The target was the aerobic-type carbon monoxide dehydrogenase small subunit, CoxS/CutS-like protein.

Target sequence: MKKLVEIKVNGETHEILIEPWWSLARALREQLGLTGTKISCETGDCGACTVLIDGKAVKSCLFPAMKARGREIMTIEGISSNKKGELHPLQQAFVEHFAVQCGYCTPGMIMTAKALLDENPKPTEEQVKEYLCGNLCRCTGYTKIIEAVLAAADKM

Starting minibinder sequence: GEEEERRGMERYVRRKLRRRKSPRNALILIENYRDFARDYFSEKNFRRILKFFLRMRKKYRRLLREELEREYLKHHQ

This is the structural model for those sequences.
């Protein structure tokens, strides 16, 4: 039986109609049309579904949608909501460093990196590698992604 | 009702766990759904599904330990 639930995503409150066991990833995509959150493995292995919940990187395919009630959810669509018409430094760096090819892993990588940089504004290369190890990219090389994150950190 | 929702959640989590997962990610799934179930279900139905979560957690904690031991041996032998 579906339940009417309120969640706050990218600064706005939304009503969604879900089964109690639906994952957050499914709710974001199917009920809110926020398709920047990608679903691939659904096992947590790839990290493509990574969003921020209260500023922490969470694999949304492993997270019950109803558990997100009362929390602040940010998806890639909301990463630059406080600066109109401009890309977030992470988005800019990914483009500038050619860290995007097919783009499927990119939203999850950026959200993971944002959580890292919010917590540690000047990470070492090793800290970036350790933080990103939970996100898989089959199309883009990790070297370019790491360089993009470090470059974004220098500009923030 | 709530009993049917409990069975539905258990089936969902069991199906997700049957897919090949790293033990760490399986434990994250188990923890997240257990925490949600604690707040969502009555005490009776939570106690029922808690038994399931505890069995699964024990299984995947063992699998995680085995995985970490293999990685240690791989890098230190």
């Amino acid at each position: 039986m579906k339940k009417l639930v309120e969640i706050k995503v990218n600064g706005e409150t939304h009503e969604i109609l879900i089964e109690p066991w639906w994952s957050l990833a499914r709710a974001l995509r199917e009920q809110l049309g926020l398709t920047g959150t990608k679903i691939s493995c659904e096992t947590g292995d790839c990290g493509a579904c990574t969003v921020l919940i209260d500023g922490k990187a969470v694999k949304s395919c492993l997270f019950p949608a109803m558990k997100a009630r009362g929390r602040e959810i940010m998806t890639i669509e909301g990463i630059s909501s406080n600066k109109k018409g401009e890309l977030h430094p992470l988005q800019q760096a990914f483009v500038e460093h050619f860290a995007v090819q097919c783009g499927y892993c990119t939203p999850g990588m950026i959200m993971t990196a944002k959580a890292l940089l919010d917590e540690n504004p000047k990470p070492t290369e090793e800290q970036v590698k350790e933080y990103l190890c939970g996100n898989l990219c089959r199309c883009t090389g990790y070297t370019k992604i790491i360089e993009a994150v470090l470059a974004a950190a220098d500009k923030m | 009702g709530e009993e049917e929702e409990r069975r539905g959640m258990e089936r969902y989590v069991r199906r997700k766990l049957r897919r090949r997962k790293s033990p760490r990610n399986a434990l994250i799934l188990i923890e997240n759904y257990r925490d949600f179930a604690r707040d969502y279900f009555s005490e009776k139905n939570f106690r029922r599904i808690l038994k399931f979560f505890l069995r699964m957690r024990k299984k995947y904690r063992r699998l995680l330990r085995e995985e970490l031991e293999r990685e240690y041996l791989k890098h230190h032998q």

All structures and binding outcomes here were predicted by computer, and none was measured.

## Trial 1: binder positions 5 and 9

Aspartate in place of Glu5, with isoleucine in place of Met9, was expected to improve binding. Both sat in the binder's first helix. The shorter Asp5 still rested on target Pro20 but, in this model, lacked the salt bridge to target Lys3. Ile9 lay against target Trp21, as methionine had. Its stiffer hydrocarbon side chain may have suited that ring, though the contacts offered no clear explanation. This variant became the parent, the best design so far and the basis for further edits.

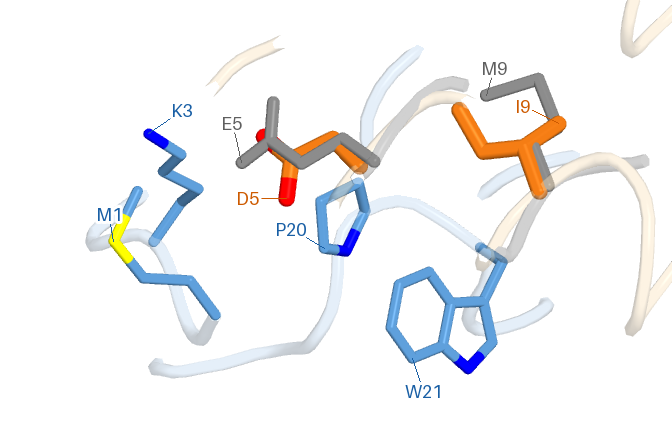
Asp5 and Ile9 near target Lys3, Pro20 and Trp21, with old side chains gray, new ones orange and target residues blue. Dashes in these pictures mark polar contacts in a single prediction; the text goes by what most predictions agree on, which may be fewer bonds.

## Trial 2: binder positions 12 and 36

Introduced into the parent, phenylalanine in place of Tyr12 and tyrosine in place of Phe36 produced a predicted loss in binding. Phe12 stayed against target Trp21. In the second helix, Tyr36 kept the contacts with target Pro20, Pro64 and Met66 and added a hydrogen bond to the Pro20 backbone. The contacts did not account for the loss, although burying a hydroxyl can cost more than its hydrogen bond repays. Neither edit was kept.

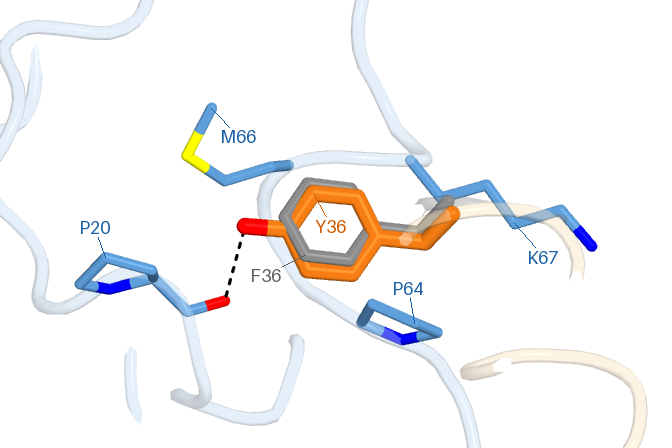
Tyrosine in place of Phe36, near target Pro20, Pro64 and Met66.

## Trial 3: binder positions 12, 19 and 35

Think of phenylalanine in place of Tyr12, glutamine in place of Arg19 and proline in place of Asp35 as a predicted downgrade to binding. Arg19 had formed a salt bridge with target Glu42 and a hydrogen bond to the backbone of target Cys41, whereas neutral Gln19 only grazed target Thr43. Phe12 still met target Trp21. Pro35 made no lasting contact and may have strained the second helix. The parent was retained.

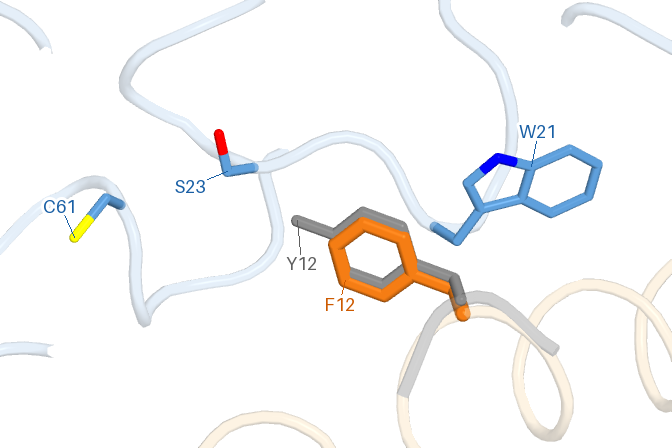
Phenylalanine in place of Tyr12, near target Trp21, Ser23 and Cys61.

## Trial 4: binder positions 25 and 29

The sequence containing tyrosine in place of Asn25 and alanine in place of Leu29 was predicted to bind far more loosely, and was dropped. Asn25 had hydrogen-bonded to target Asp45 and the backbone of target Gly44. Tyr25 traded those bonds for one to target Lys59. Ala29 still reached target Leu62, but with much less nonpolar surface to offer. Binder Lys16 also lost its salt bridge to target Glu42.

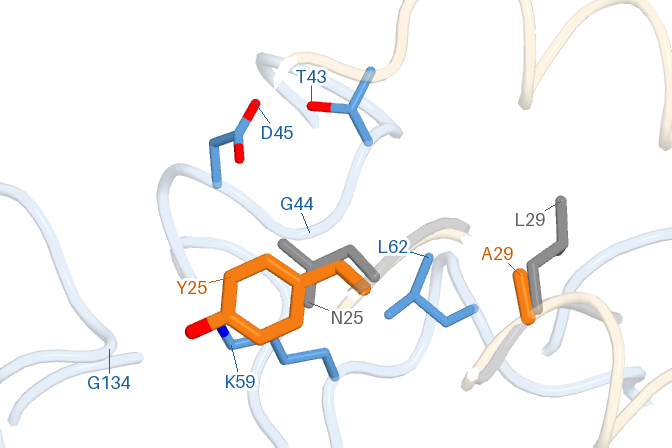
Tyr25 and Ala29 near target Gly44, Asp45, Lys59 and Leu62.

## Trial 5: binder positions 12 and 28

Versus the parent, a design with histidine in place of Tyr12 and valine in place of Ile28 was predicted to bind about equally well. His12 kept a ring against target Trp21 and added a hydrogen bond to its backbone, while Val28 preserved the contact with target Leu62. Both positions seemed to tolerate a smaller, related side chain, unless the effects cancelled. The parent stayed.

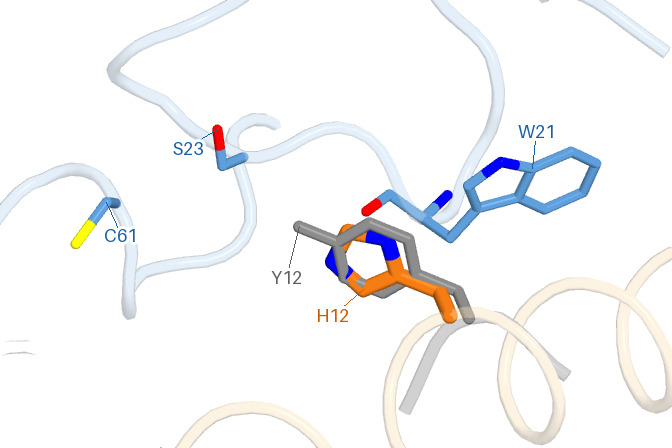
Histidine in place of Tyr12, near target Trp21, Ser23 and Cys61.

## Trial 6: binder positions 19 and 33

Predicted affinity after substituting glutamine in place of Arg19 and valine in place of Tyr33 stood far below the parent's. The variant could not be placed reliably on the target, so its contacts were unknown. In the parent, Tyr33 had lain against target Trp21 and Pro64 and hydrogen-bonded to the Trp21 backbone. Valine lacks both the ring and the hydroxyl, which probably compounded the removal of Arg19's charge. Both edits were discarded.

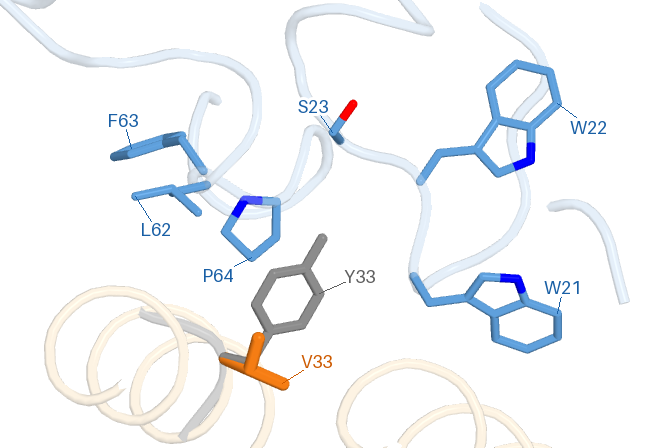
Valine in place of Tyr33, near target Trp21, Leu62 and Pro64.

## Trial 7: binder positions 19 and 36

Tryptophan in place of Arg19, with tyrosine in place of Phe36, was expected to weaken binding. Trp19 merely brushed target Thr43, giving up arginine's bonds to target Cys41 and Glu42. Bulk appeared to be no substitute for positive charge beside that glutamate. Tyr36 again hydrogen-bonded to the backbone of target Pro20, while binder Tyr40 lost contact with that proline. The parent was unchanged.

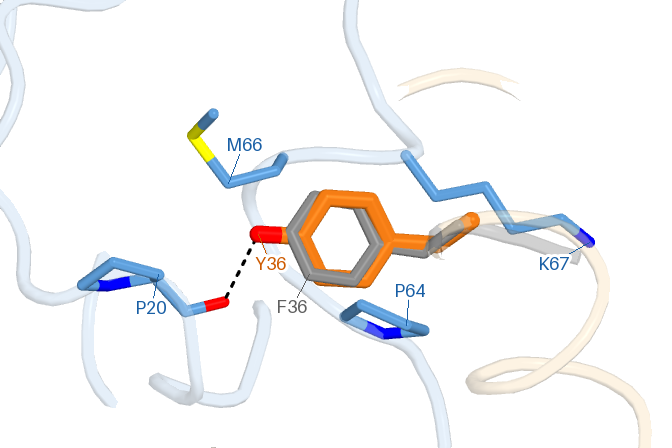
Tyrosine in place of Phe36, near target Pro20, Pro64 and Met66.

## Trial 8: binder positions 20, 33 and 35

Introduced into the parent, tyrosine in place of Arg20, histidine in place of Tyr33 and isoleucine in place of Asp35 produced a predicted loss in binding. Tyr20, in the loop after the first helix, added contact with target Leu62 and a hydrogen bond to the backbone of target Glu42. Ile35 settled against target Lys67. However, the shorter His33 touched only target Pro64, losing target Trp21, and binder Lys16 lost its salt bridge. These losses may have outweighed the new contacts, and the variant was set aside.

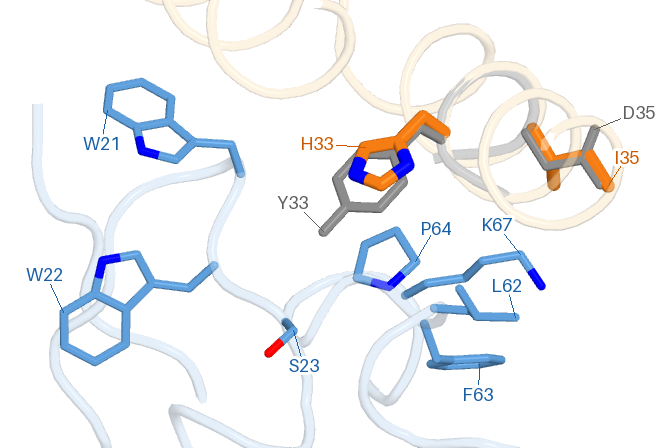
His33 and Ile35 near target Trp21, Pro64 and Lys67.

## Trial 9: binder positions 25 and 35

Think of histidine in place of Asn25 and glutamine in place of Asp35 as a downgrade to modelled binding. His25 still hydrogen-bonded to target Asp45, but lost the bond to the backbone of target Gly44 and the contact with target Leu62. Gln35 gained a hydrogen bond to target Lys67. Asparagine's compact amide probably fitted this target loop better than a ring did. Neither edit was carried forward.

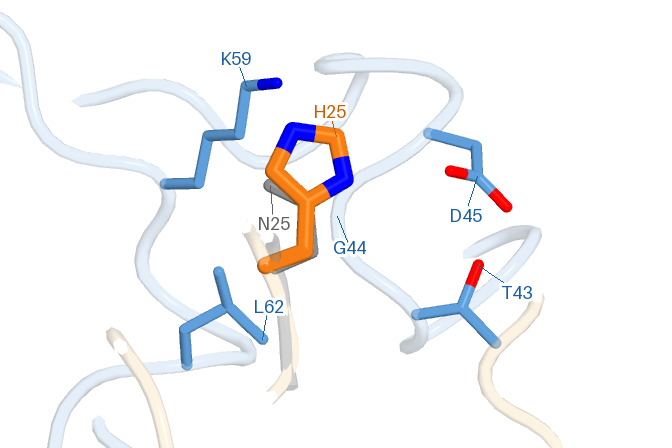
Histidine in place of Asn25, near target Gly44, Asp45 and Leu62.

## Trial 10: binder positions 1 and 33

The sequence containing leucine in place of Gly1 and methionine in place of Tyr33 was predicted to bind much more loosely. No dependable model of the complex emerged. Gly1 had made no lasting contact with the target, so suspicion fell on position 33, where methionine could not reproduce tyrosine's flat ring or its hydrogen bond to target Trp21. The parent was retained.

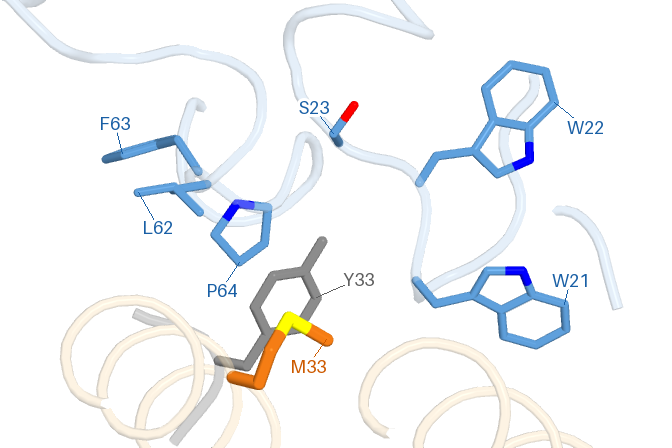
Methionine in place of Tyr33, near target Trp21, Leu62 and Pro64.

## Trial 11: binder positions 36 and 40

Versus the parent, a design with leucine in place of Phe36 and glutamate in place of Tyr40 was predicted to bind better. Leu36 released target Pro20 but held on to target Pro64 and Met66. Glu40, at the end of the second helix, gave up contacts with target Lys3 and Pro20, stayed against target Met66 and formed a salt bridge with target Arg69. Charge pairing and a less bulky neighbor may have suited this edge better than two aromatic rings. This variant became the parent.

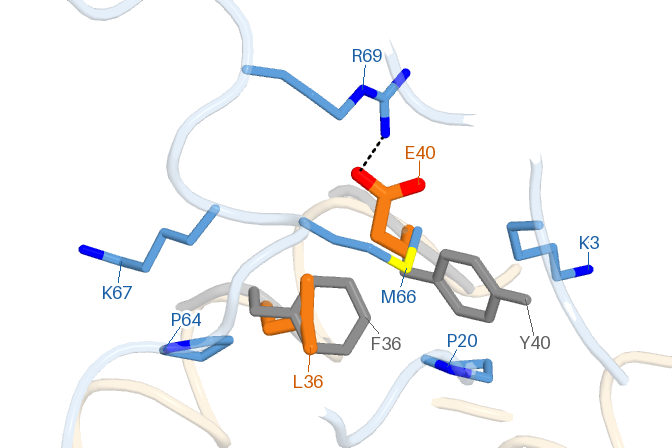
Leu36 and Glu40 near target Pro64, Met66 and Arg69.

## Trial 12: binder positions 20, 22 and 29

Predicted affinity after substituting methionine in place of Arg20, arginine in place of Ser22 and methionine in place of Leu29 stood above the parent's. Arg20 had no stable contact in this parent, whereas Met20 lay against target Thr43 and Leu62. Met29 also met Leu62, and Arg22, like serine, only skimmed target Asp45. Binder Lys16 exchanged its salt bridge for hydrogen bonds to the backbone of target Glu42 and Cys61, and binder Asn25 gained one to the Thr43 backbone. Fuller nonpolar cover of target Leu62 was a plausible contributor, though no edit was tested alone. All three passed into the new parent.

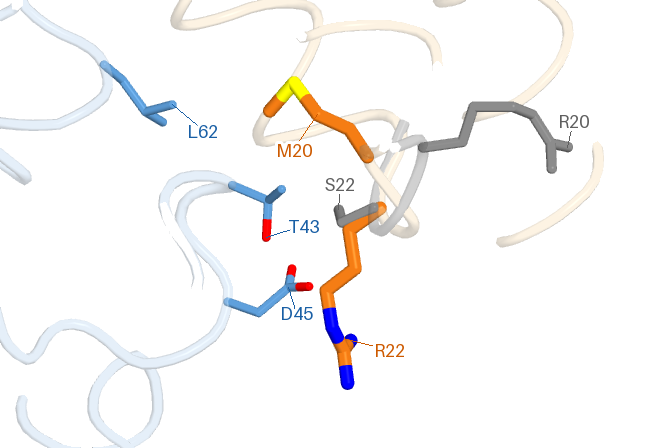
Met20 and Arg22 near target Thr43, Asp45 and Leu62.

## Trial 13: binder positions 29 and 36

Alanine in place of Met29, with phenylalanine in place of Leu36, was expected to weaken binding greatly. Ala29 scarcely reached target Leu62, and binder Met20 and Asn25 lost contact with it too. Phe36 regained target Pro20, but binder Glu40 slipped off target Met66. As in trial 4, alanine was probably too small to support the packing around target Leu62. The parent stayed.

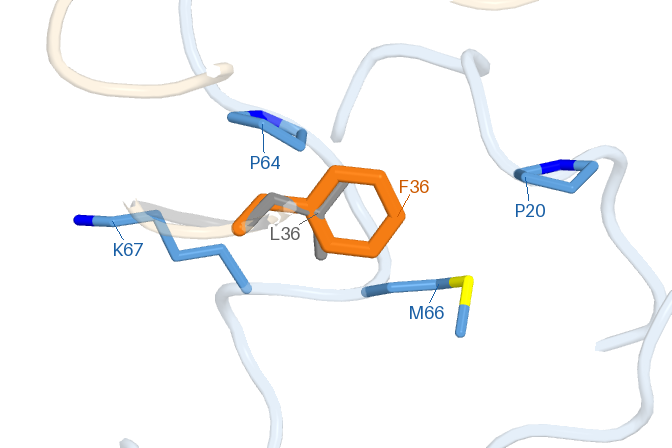
Phenylalanine in place of Leu36, near target Pro20, Pro64 and Met66.

## Trial 14: binder positions 41 and 56

Introduced into the parent, leucine in place of Phe41 and glutamate in place of Met56 produced essentially no net change in predicted binding. Position 41, in a loop, and position 56, in the third helix, made no sustained contact with the target before or after. A salt bridge appeared between binder Asp35 and target Lys67, without evident benefit. The edits were not kept.

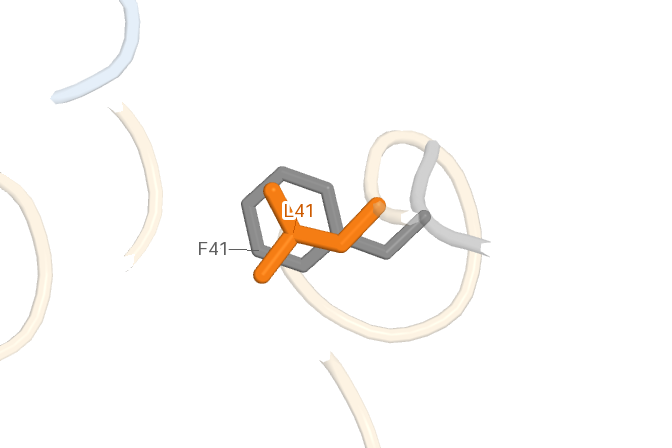
Leucine in place of Phe41, with no target residue close enough to draw.

## Trial 15: binder positions 5 and 22

Think of glutamate in place of Asp5 and leucine in place of Arg22 as a large predicted downgrade to binding. The variant's placement on the target was too uncertain to interpret. In this parent, Asp5 formed a salt bridge with target Lys3, but so had Glu5 in the starting design. Leu22 removed a positive charge near target Asp45, although Arg22 had hardly touched it. The parent's contacts left the size of the loss unexplained, and both edits were dropped.

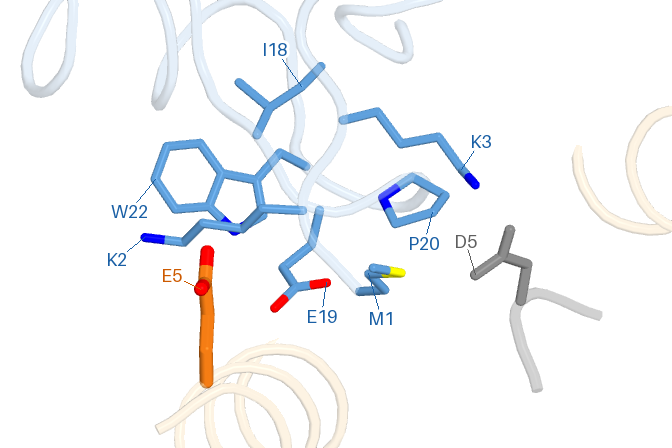
Glutamate in place of Asp5, laid onto the parent's pose near target Lys3 and Pro20.

## Trial 16: binder positions 20 and 35

The sequence containing glutamate in place of Met20 and methionine in place of Asp35 was predicted to bind far more loosely. Glu20 kept target Thr43, lost target Leu62 and brought a negative charge close to target Asp45, where repulsion was likely. Binder Lys16 reverted from backbone hydrogen bonds to its salt bridge with target Glu42. Met35 rested on target Lys67 as aspartate had, making position 20 the likelier cause. The parent was retained.

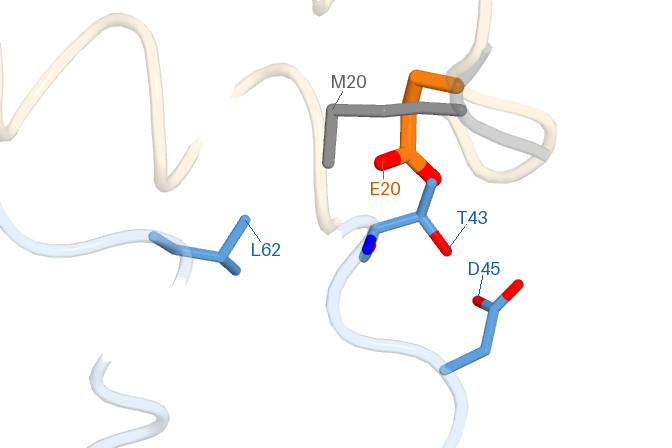
Glutamate in place of Met20, near target Thr43, Asp45 and Leu62.

## Trial 17: binder positions 16 and 19

Versus the parent, a design with glutamate in place of Lys16 and tyrosine in place of Arg19 was predicted to bind worse. Glu16 lost the backbone hydrogen bonds to target Glu42 and Cys61 and set a like charge beside Glu42. Tyr19 lost arginine's salt bridge and hydrogen bond, only grazing target Thr43. Removing both positive charges probably left this acidic loop poorly matched. Neither edit was kept.

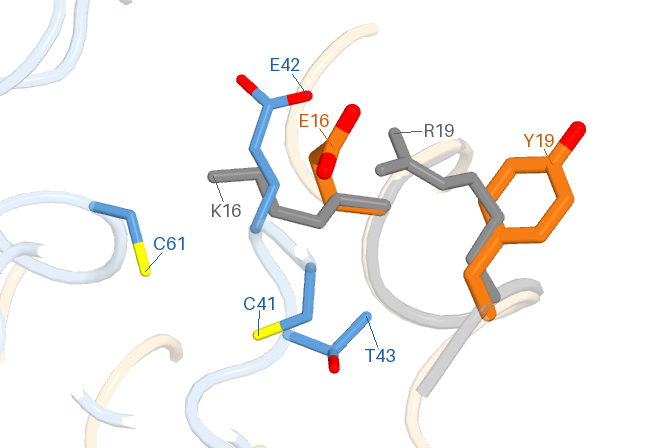
Glu16 and Tyr19 near target Cys41, Glu42, Thr43 and Cys61.

## Trial 18: binder positions 16, 33 and 36

Predicted affinity after substituting asparagine in place of Lys16, phenylalanine in place of Tyr33 and tryptophan in place of Leu36 stood far below the parent's. Asn16 barely reached target Glu42. Phe33 preserved the packing on target Trp21 and Pro64 but, lacking a hydroxyl, lost the backbone hydrogen bond. Trp36 spread onto target Pro20 and Lys67, and salt bridges appeared from binder Arg22 to target Asp45 and from binder Asp35 to target Lys67. These additions apparently could not replace the lost hydrogen bonds and the packing lost by binder Met20 and Glu40. The variant was discarded.

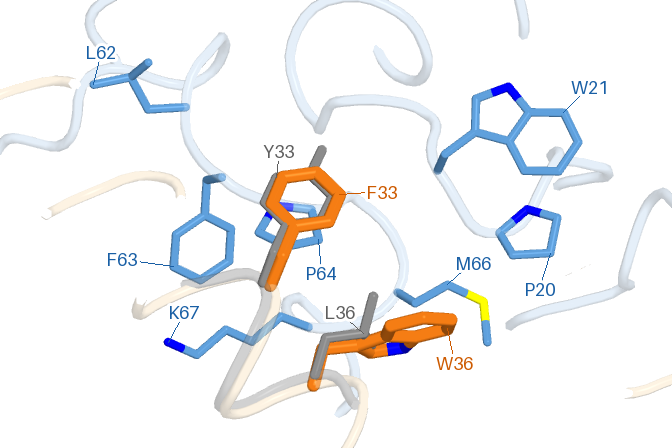
Phe33 and Trp36 near target Pro20, Trp21, Pro64 and Met66.

## Trial 19: binder positions 20, 25 and 33

Phenylalanine in place of Met20, leucine in place of Asn25 and valine in place of Tyr33 were together expected to weaken binding sharply. The complex could not be modelled with confidence. Leucine's side chain cannot make the hydrogen bonds that Asn25 had formed with target Thr43, Gly44 and Asp45, and valine again removed the tyrosine that met target Trp21. The effect of Phe20 could not be separated from these changes. The parent stayed.

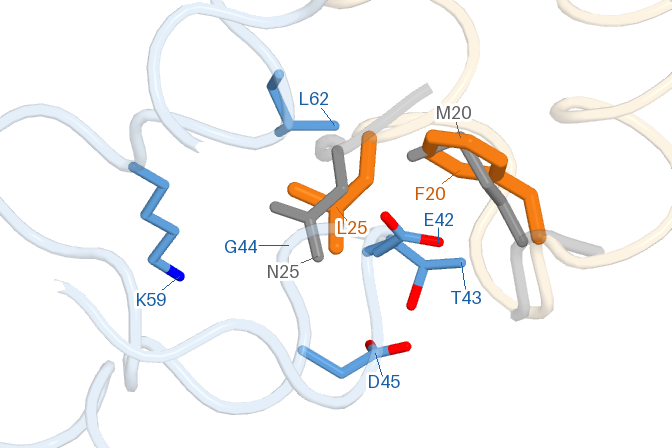
Phe20 and Leu25 near target Thr43, Gly44, Asp45 and Leu62.

## What the predictions favored

The best design came from trial 12 and carried the edits of trials 1, 11 and 12. Its interface was modelled with confidence, and it was predicted to bind far better than the starting design.

Final sequence: GEEEDRRGIERYVRRKLRRMKRPRNALIMIENYRDLARDEFSEKNFRRILKFFLRMRKKYRRLLREELEREYLKHHQ

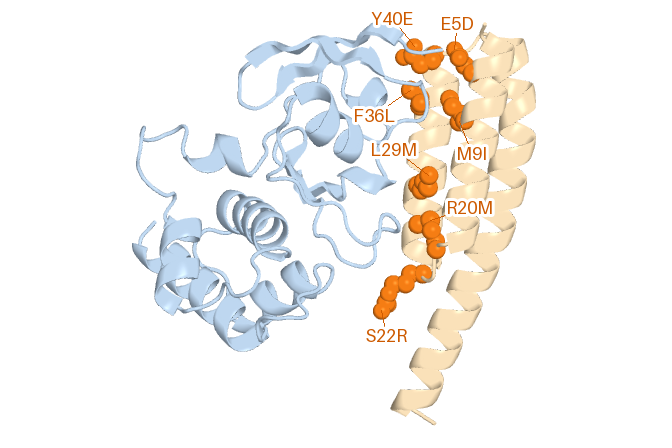
The final complex, with the target pale blue, the binder pale orange and side chains that differ from the start as orange spheres.

Because edits always came in groups, preferences at single positions remained inferences. The predictions favored tyrosine at binder position 33, with its ring against target Trp21 and Pro64 and a hydrogen bond to the Trp21 backbone. Every variant that replaced it was predicted to bind worse. Binder Ile9 and a ring at position 12, tyrosine or histidine, also covered target Trp21.

Along the target loop from Cys41 to Asp45, the predictions favored long, positive side chains at binder positions 16 and 19 and the small amide of asparagine at 25. Beside it, target Leu62 was best served by nonpolar binder residues: methionine at 20 and 29, and isoleucine or valine at 28. Binder Asn32 bonded to that leucine's backbone but was never varied. At the edges, the favored binder combination set Leu36 on target Pro64 and Met66, Glu40 opposite target Arg69 and Asp5 opposite target Lys3.

The binder changes to avoid, on these predictions, were acidic residues at 16 or 20, neutral replacements for Arg19, larger or nonpolar residues at 25, alanine at 29, and aromatic rings at 36, even when they touched more of the target.